Substitutions in a minibinder against an RNA polymerase sigma-70 factor

The target is an RNA polymerase sigma-70 factor from Sediminicola luteus.

Target sequence: MILEPIVNIASLKERNRIVFRAFFKAHYTNLVAYAHGFLFDRGASEDVVQEVFIKFWEKLPHLNITGTPKGYVYAMVRNACLNHLKKIKVTDTTHLLEMNNMVVASYDFDDYSLENKRLIYNQILKIVEELPPKMRQIFEMRYFYNYKYNEIAEELDVSVNTVKIQLRRSKVRIADMLSALLLLLASS

Starting binder: DDDDDDDFYEIFSRFLRELTRIIRGDNSVRNAVNILMLINLLKRIRLSDKQKKKIIRRLRFFLYLFPDSPVVKRVAPAMNELIAILEDDDDDD

Predicted structure:
Amino acid sequence: MILEPIVNIASLKERNRIVFRAFFKAHYTNLVAYAHGFLFDRGASEDVVQEVFIKFWEKLPHLNITGTPKGYVYAMVRNACLNHLKKIKVTDTTHLLEMNNMVVASYDFDDYSLENKRLIYNQILKIVEELPPKMRQIFEMRYFYNYKYNEIAEELDVSVNTVKIQLRRSKVRIADMLSALLLLLASS
Amino acid sequence: DDDDDDDFYEIFSRFLRELTRIIRGDNSVRNAVNILMLINLLKRIRLSDKQKKKIIRRLRFFLYLFPDSPVVKRVAPAMNELIAILEDDDDDD
Repeated sequence: MILEPIVNIASLKERNRIVFRAFFKAHYTNLVAYAHGFLFDRGASEDVVQEVFIKFWEKLPHLNITGTPKGYVYAMVRNACLNHLKKIKVTDTTHLLEMNNMVVASYDFDDYSLENKRLIYNQILKIVEELPPKMRQIFEMRYFYNYKYNEIAEELDVSVNTVKIQLRRSKVRIADMLSALLLLLASS
Repeated sequence: DDDDDDDFYEIFSRFLRELTRIIRGDNSVRNAVNILMLINLLKRIRLSDKQKKKIIRRLRFFLYLFPDSPVVKRVAPAMNELIAILEDDDDDD
């Protein structure tokens, strides 16, 4: 039996090929899905994530990682996605959306027309922008920036229970509004 | 100019899709065949210096990280050849 390599900050900084490959393989698919929430373009999302891992590998000896390697790479992907969107002249914060949606993957996302994928994504962005400011901030931290509940609570100086309540309310509102769009698309 | 960028993005996106299969552990002969075909297409289109560097960085990364992959072993000669071609184009002055 071959043991899985231990993946932590120390072993990653040694630039061990086997450790880095294990880390890359473990997180690649979820990171591409995360990038897709910003870019809505499979090729661009794969490009961004692969480039981020190349840069992460190159910078590892000099990085000061205060959190987890996973968290650090998620931040790198978010920043790369933002830079990509600026180059294609999509403006402002409305393009900051993570779609961590296994339902979309289960429905075979490739079967949707490009126009329908963009309509769904744009509707989610509109709903998020219409959330009350505190609820919107908490939702974005949780689902766009991959913060844990306790991290959100600490940064915003609120209780974890407040974070949970705001997230629950936001999800109900988004589900209601998204259901209306999905019903409209199904009736055509 | 814009047509060349569209051709690059189309071919490169298909190439990235096949590289994703390597990351996921795909060992299929079809994956290797598709990579070889896409390398040949990349040789035939006009590439900017930025696009050449992007391809070279990607190829070197996969050759380094997945040397034992059956797909990489099969396509490594073609990958190394493409790197050499693209670097020779950059040496012109």

All structures and binding effects here are predicted from modelled interfaces, not measured.

Round 1 changes the binder's arginine 17 to lysine and leucine 19 to asparagine in helix 1, and arginine 58 to phenylalanine in helix 3. Arg17 pairs with target Glu46, Leu19 grazes target Gln50, and Arg58 forms salt bridges with target Asp47 and Glu51. Predicted affinity falls sharply, so the start remains the working design. No reliable pose emerges, but losing a positive charge beside those acids is a plausible cause.

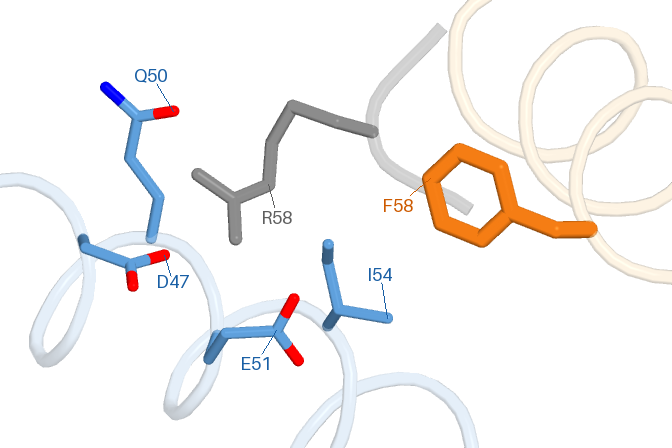
Arginine 58 to phenylalanine, overlaid on the earlier pose near target Asp47, Gln50 and Glu51, with the old side chain gray, the new orange and target residues blue. Here and below, any dashes link polar atoms that lie close in one sampled model; some don't hold up in repeat predictions, and the text doesn't count them.

Round 2 changes threonine 20 to serine in helix 1 and leucine 65 to isoleucine in helix 3. Thr20 hydrogen-bonds to target Tyr28 and Glu46, while Leu65 lies against target Phe20, Arg21 and Phe24. The predicted effect is positive, and both substitutions enter the working design. Ser20 keeps the Glu46 bond, Ile65 trades Phe24 for target Trp57, and binder Tyr9 gains a bond to target Asp41. Either substitution could be refining the fit.

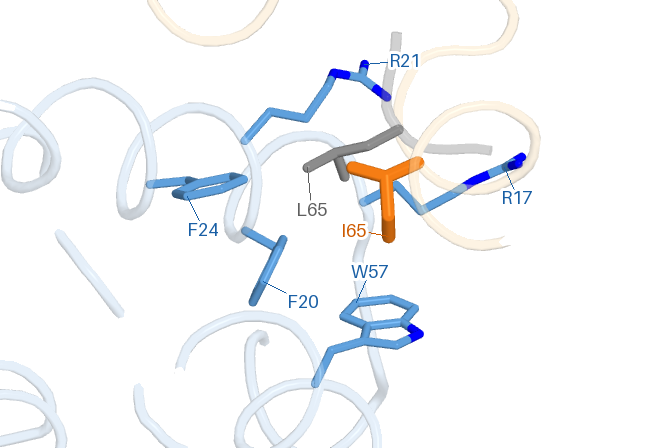
Leucine 65 to isoleucine among target Phe20, Arg21, Phe24 and Trp57.

Round 3 changes valine 29 to isoleucine in helix 2, and aspartate 49 to asparagine and tyrosine 64 to phenylalanine in helix 3. Only Tyr64 makes steady contact, with target Arg17 and Trp57. Predicted affinity is essentially unchanged, and nothing is kept. Phe64 makes the same contacts, suggesting the hydroxyl is dispensable.

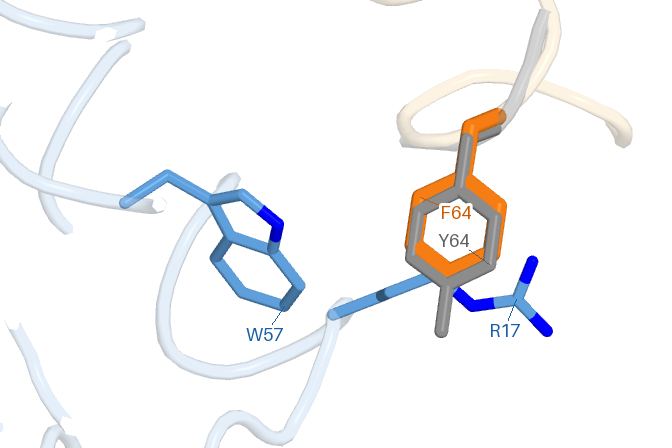
Tyrosine 64 to phenylalanine beside target Arg17 and Trp57.

Round 4 changes serine 13 to threonine, leucine 16 to phenylalanine and serine 20 to glutamate, all in helix 1. Ser13 brushes target Gly43, Leu16 rests on target Asp47 and Gln50, and Ser20 bonds to target Glu46. The set is predicted to impair binding severely and is dropped. Phe16 loses the Gln50 packing. Glu20 pairs with target Arg42 but probably repels Glu46.

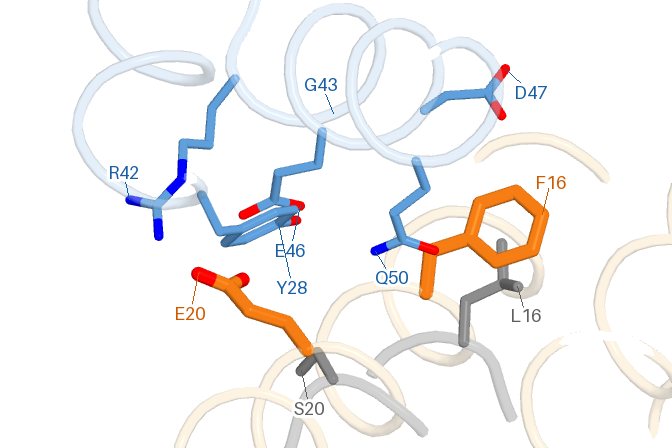
Leucine 16 to phenylalanine and serine 20 to glutamate near target Arg42, Glu46, Asp47 and Gln50.

Round 5 changes leucine 16 to glutamate and tyrosine 64 to leucine, replacing side chains that touch target Asp47 and Gln50, and Arg17 and Trp57, respectively. Predicted affinity is much lower, and neither is kept. The binder shifts, with Leu64 reaching target Phe20 and Glu16 sitting near Asp47, where like charges likely repel.

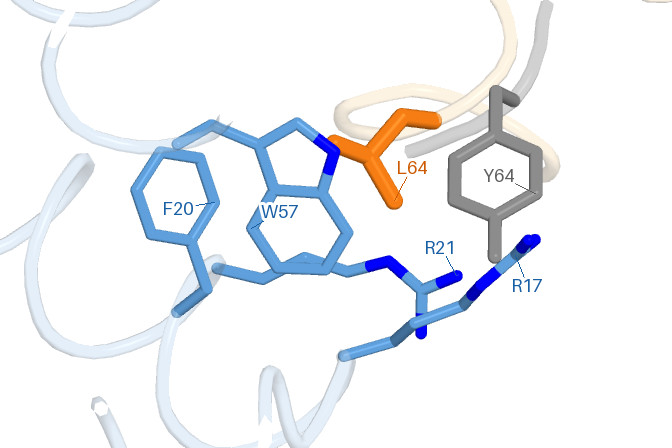
Tyrosine 64 to leucine among target Arg17, Phe20, Arg21 and Trp57.

Round 6 changes serine 13 to proline, at target Gly43, and phenylalanine 62 to tryptophan, where helix 3 meets target Gln50. The predicted effect is strongly negative, so both are discarded. Trp62 adds contact with target Phe24 and a bond to Gln50, but binder Leu16 and Ile23 lose Gln50 contacts. The larger ring may crowd them, or proline may distort helix 1.

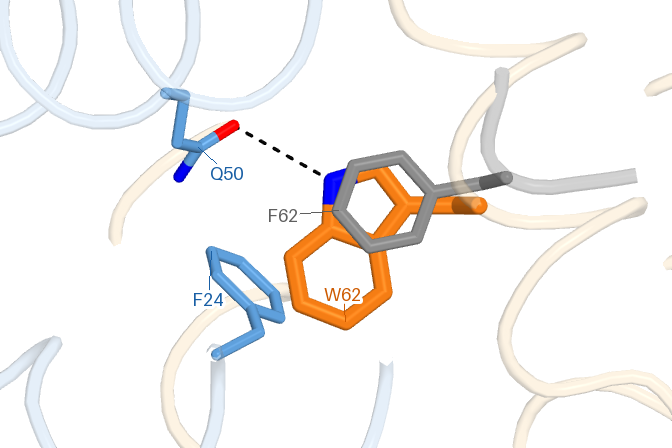
Phenylalanine 62 to tryptophan beside target Phe24 and Gln50.

Round 7 changes leucine 16 to lysine, at target Asp47 and Gln50, and phenylalanine 66 to aspartate in the loop after helix 3. Phe66 covers target Arg21 and Phe24. The pair is expected to reduce affinity greatly and is set aside. Lys16 and Asp66 form salt bridges with Asp47 and Arg21, but the pose moves. Charge pairing apparently cannot replace the lost nonpolar packing.

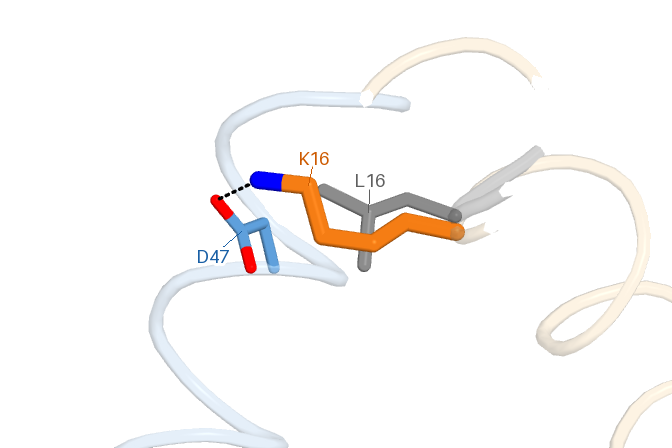
Leucine 16 to lysine beside target Asp47, with the old binder overlaid on the new pose.

Round 8 combines phenylalanine 66 to aspartate, again at target Arg21 and Phe24, with proline 67 to phenylalanine. Pro67, in the same loop, skims target Arg17 and Arg21. Predicted affinity falls steeply, and neither is retained. Phe67 leans on Arg17 and Asp66 pairs with Arg21, but losing the ring against Phe24 is a suspect shared with round 7.

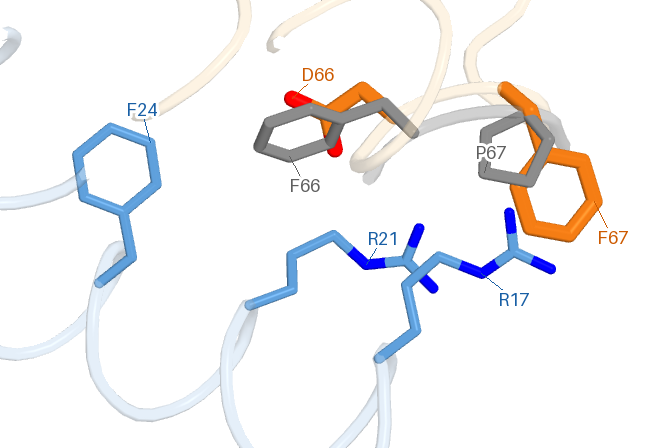
Phenylalanine 66 to aspartate and proline 67 to phenylalanine near target Arg17, Arg21 and Phe24.

Round 9 changes arginine 17 to tyrosine, serine 20 to leucine and phenylalanine 66 to tryptophan. The first two old residues bond to target Glu46, and Phe66 lies on target Arg21 and Phe24. The predicted effect is heavily negative, and the working design stands. Trp66 keeps its partners, but Tyr17 meets distant target Met141 and Tyr145, and Leu20 cannot bond to Glu46. Helix 1 probably loses its anchoring.

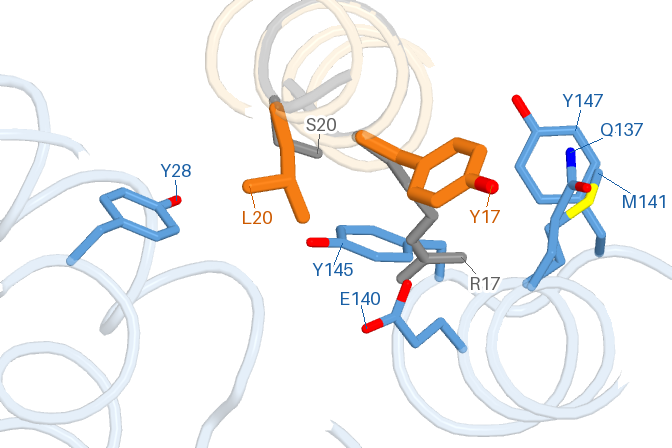
Arginine 17 to tyrosine and serine 20 to leucine near target Tyr28, Met141 and Tyr145, with the old binder overlaid on the new pose.

Round 10 changes leucine 16 to valine, arginine 17 to histidine and tyrosine 64 to glutamate. Leu16 touches target Asp47 and Gln50, Arg17 pairs with target Glu46 but sits near target Arg42, and Tyr64 rests on target Arg17 and Trp57. Together they are expected to enhance affinity, and all are carried forward. Val16 packs against Glu46 and Asp47, while His17 bonds to Glu46 without the charge conflict. Glu64 forms salt bridges with target Arg15 and Arg17 and hydrogen-bonds to Trp57. Better charge matching is a likely reason, though no substitution is tested alone.

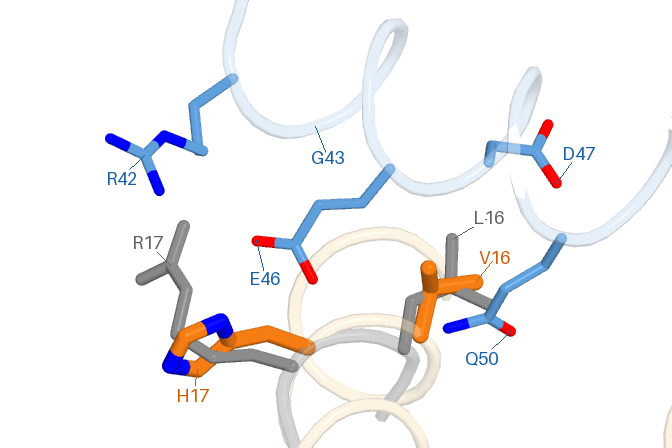
Leucine 16 to valine and arginine 17 to histidine near target Arg42, Glu46, Asp47 and Gln50.

Round 11 changes lysine 54 to methionine and phenylalanine 61 to histidine in helix 3. Lys54 pairs with target Asp47 and Glu51, and Phe61 nestles among target Phe20, Phe24, Phe53, Ile54 and Trp57. Predicted affinity is lower, so neither stays. Met54 makes no lasting contact, and His61 leaves the aromatic residues to bond with target Glu58. Both losses probably matter.

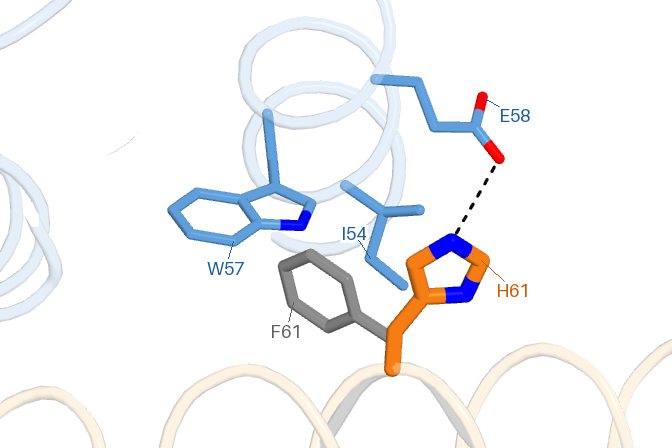
Phenylalanine 61 to histidine near target Ile54, Trp57 and Glu58, with the old binder overlaid on the new pose.

Round 12 changes serine 20 to leucine, at target Tyr28 and Glu46, and isoleucine 65 to leucine, at target Phe20, Arg21 and Trp57. This is predicted to impair binding greatly and is not adopted. Leu65 keeps broadly similar contacts, so suspicion falls on Leu20, which again gives up the Glu46 hydrogen bond.

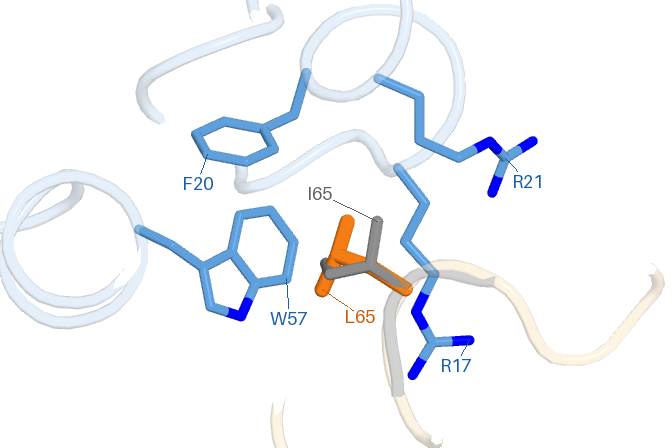
Isoleucine 65 to leucine among target Arg17, Phe20, Arg21 and Trp57, with the old binder overlaid on the new pose.

Round 13 changes histidine 17 to glutamate, serine 20 to proline and isoleucine 23 to methionine in helix 1. His17 and Ser20 bond to target Glu46, and Ile23 touches target Phe24, Tyr28 and Gln50. Predicted affinity falls, and the set is dropped. Glu17 turns to target Arg42 and Gly43, and Met23 swaps Gln50 for target Lys25. Losing the Glu46 bonds is a likely cost, and proline may strain the helix.

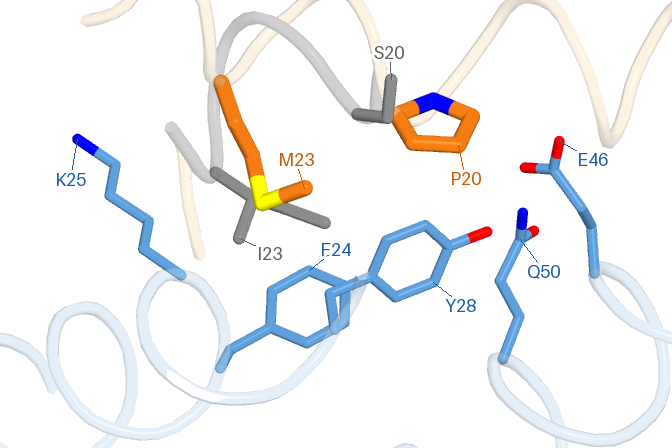
Isoleucine 23 to methionine and serine 20 to proline near target Phe24, Tyr28, Glu46 and Gln50.

Round 14 changes aspartate 7 to lysine in helix 1, isoleucine 23 to valine, and glutamine 51 to histidine in helix 3. Only Ile23 engages the target, at Phe24, Tyr28 and Gln50. The predicted effect is about neutral, and none is kept. Val23 gives up Gln50 but holds both aromatic rings, which seems sufficient.

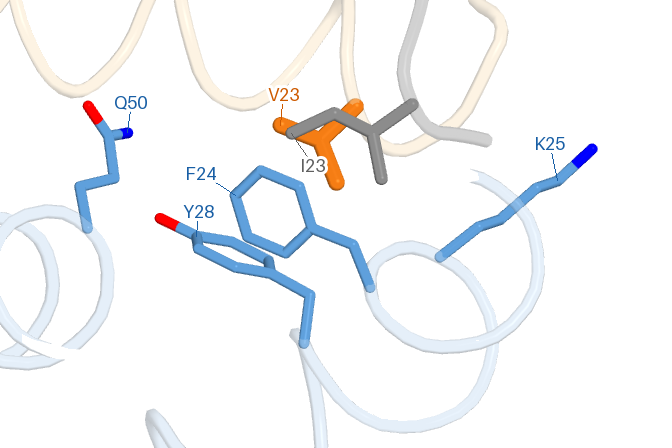
Isoleucine 23 to valine beside target Phe24, Tyr28 and Gln50.

Round 15 changes valine 16 to threonine, where it packs against target Glu46 and Asp47, and phenylalanine 61 to methionine, in the target's aromatic cluster. The pair is expected to reduce affinity and is discarded. Thr16 trades Asp47 for packing on target Gln50. Met61 loses target Phe20 and Trp57, suggesting that a flexible chain fills this site less well than a ring.

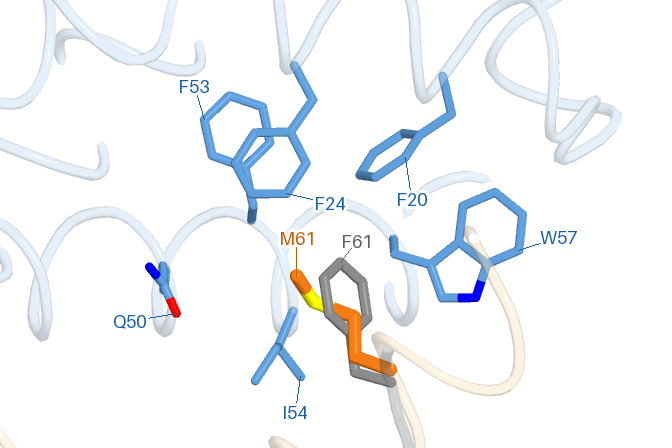
Phenylalanine 61 to methionine among target Phe20, Phe24, Phe53, Ile54 and Trp57.

Round 16 changes arginine 24 to alanine in helix 1 and arginine 58 to alanine. Arg24 only grazes target Lys25, Tyr28 and Thr29, whereas Arg58 bonds to target Asp47, Gln50 and Glu51. Predicted affinity is far lower, and both arginines stay. Ala24 has no steady partner and Ala58 merely brushes target Ile54, so the lost Arg58 network is the likelier cause.

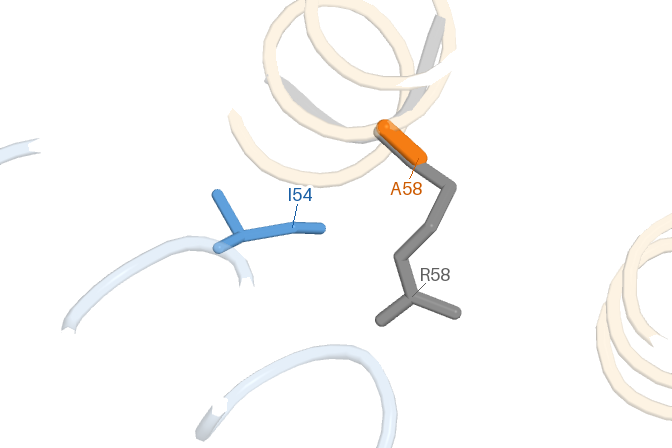
Arginine 58 to alanine beside target Ile54, with the old binder overlaid on the new pose.

Round 17 changes isoleucine 23 to valine, lysine 54 to arginine and phenylalanine 66 to methionine. Ile23 touches target Phe24, Tyr28 and Gln50, Lys54 pairs with target Asp47 and Glu51, and Phe66 covers target Arg21 and Phe24. The predicted effect is negative, and none is kept. Val23 retains only Phe24, Arg54 only Asp47, and Met66 hardly reaches Arg21. Since Val23 was tolerated in round 14, the other two are likelier causes.

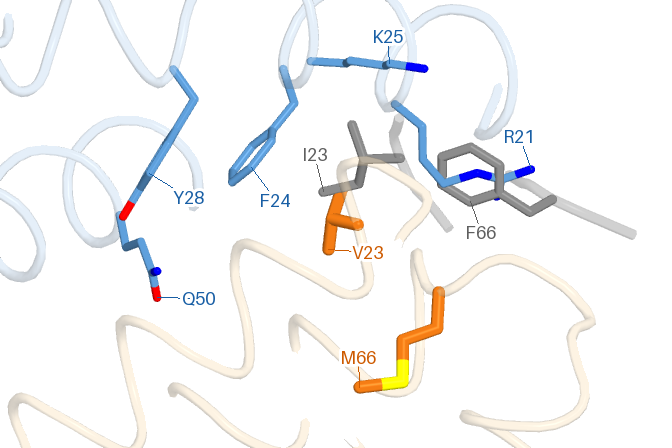
Isoleucine 23 to valine and phenylalanine 66 to methionine near target Arg21, Phe24 and Tyr28.

The best design comes from round 10 and carries Val16, His17, Ser20, Glu64 and Ile65. Its interface is confidently modelled, and its predicted affinity is far higher than the start's.

Final binder: DDDDDDDFYEIFSRFVHELSRIIRGDNSVRNAVNILMLINLLKRIRLSDKQKKKIIRRLRFFLEIFPDSPVVKRVAPAMNELIAILEDDDDDD

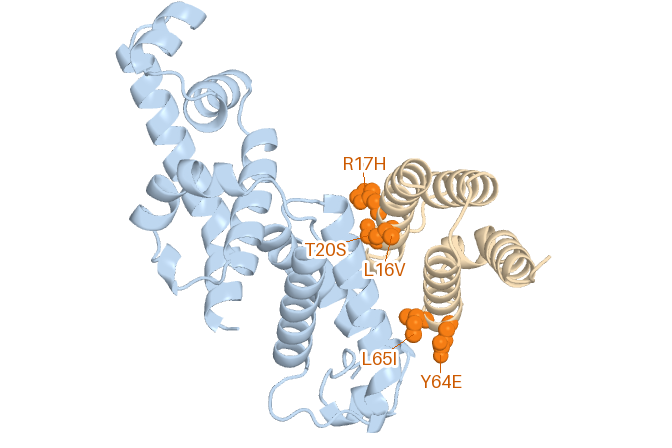
The final complex, with the target pale blue, the binder pale orange and side chains that differ from the start as orange spheres.

Although substitutions always came in groups, the predictions favor a consistent pattern. The target's hydrophobic patch around Phe20, Phe24, Tyr28, Phe53, Ile54 and Trp57 is best met by phenylalanine at binder positions 61 and 66 and branched nonpolar residues at 23 and 65. Target Asp47 and Glu51 call for positive charge, supplied by binder Lys54 and Arg58. Around target Glu46, the predictions favor a compact nonpolar residue at binder position 16, histidine at 17 and a small hydroxyl side chain at 20. Glutamate at 64 suits target Arg15 and Arg17, and phenylalanine at 62 sits well against target Gln50.

They disfavor charged or aromatic residues at 16, larger side chains at 20, proline within helix 1, and giving up Arg58 or the rings at 61 and 66. A new salt bridge is no guarantee of higher predicted affinity when it displaces good packing or an existing hydrogen bond.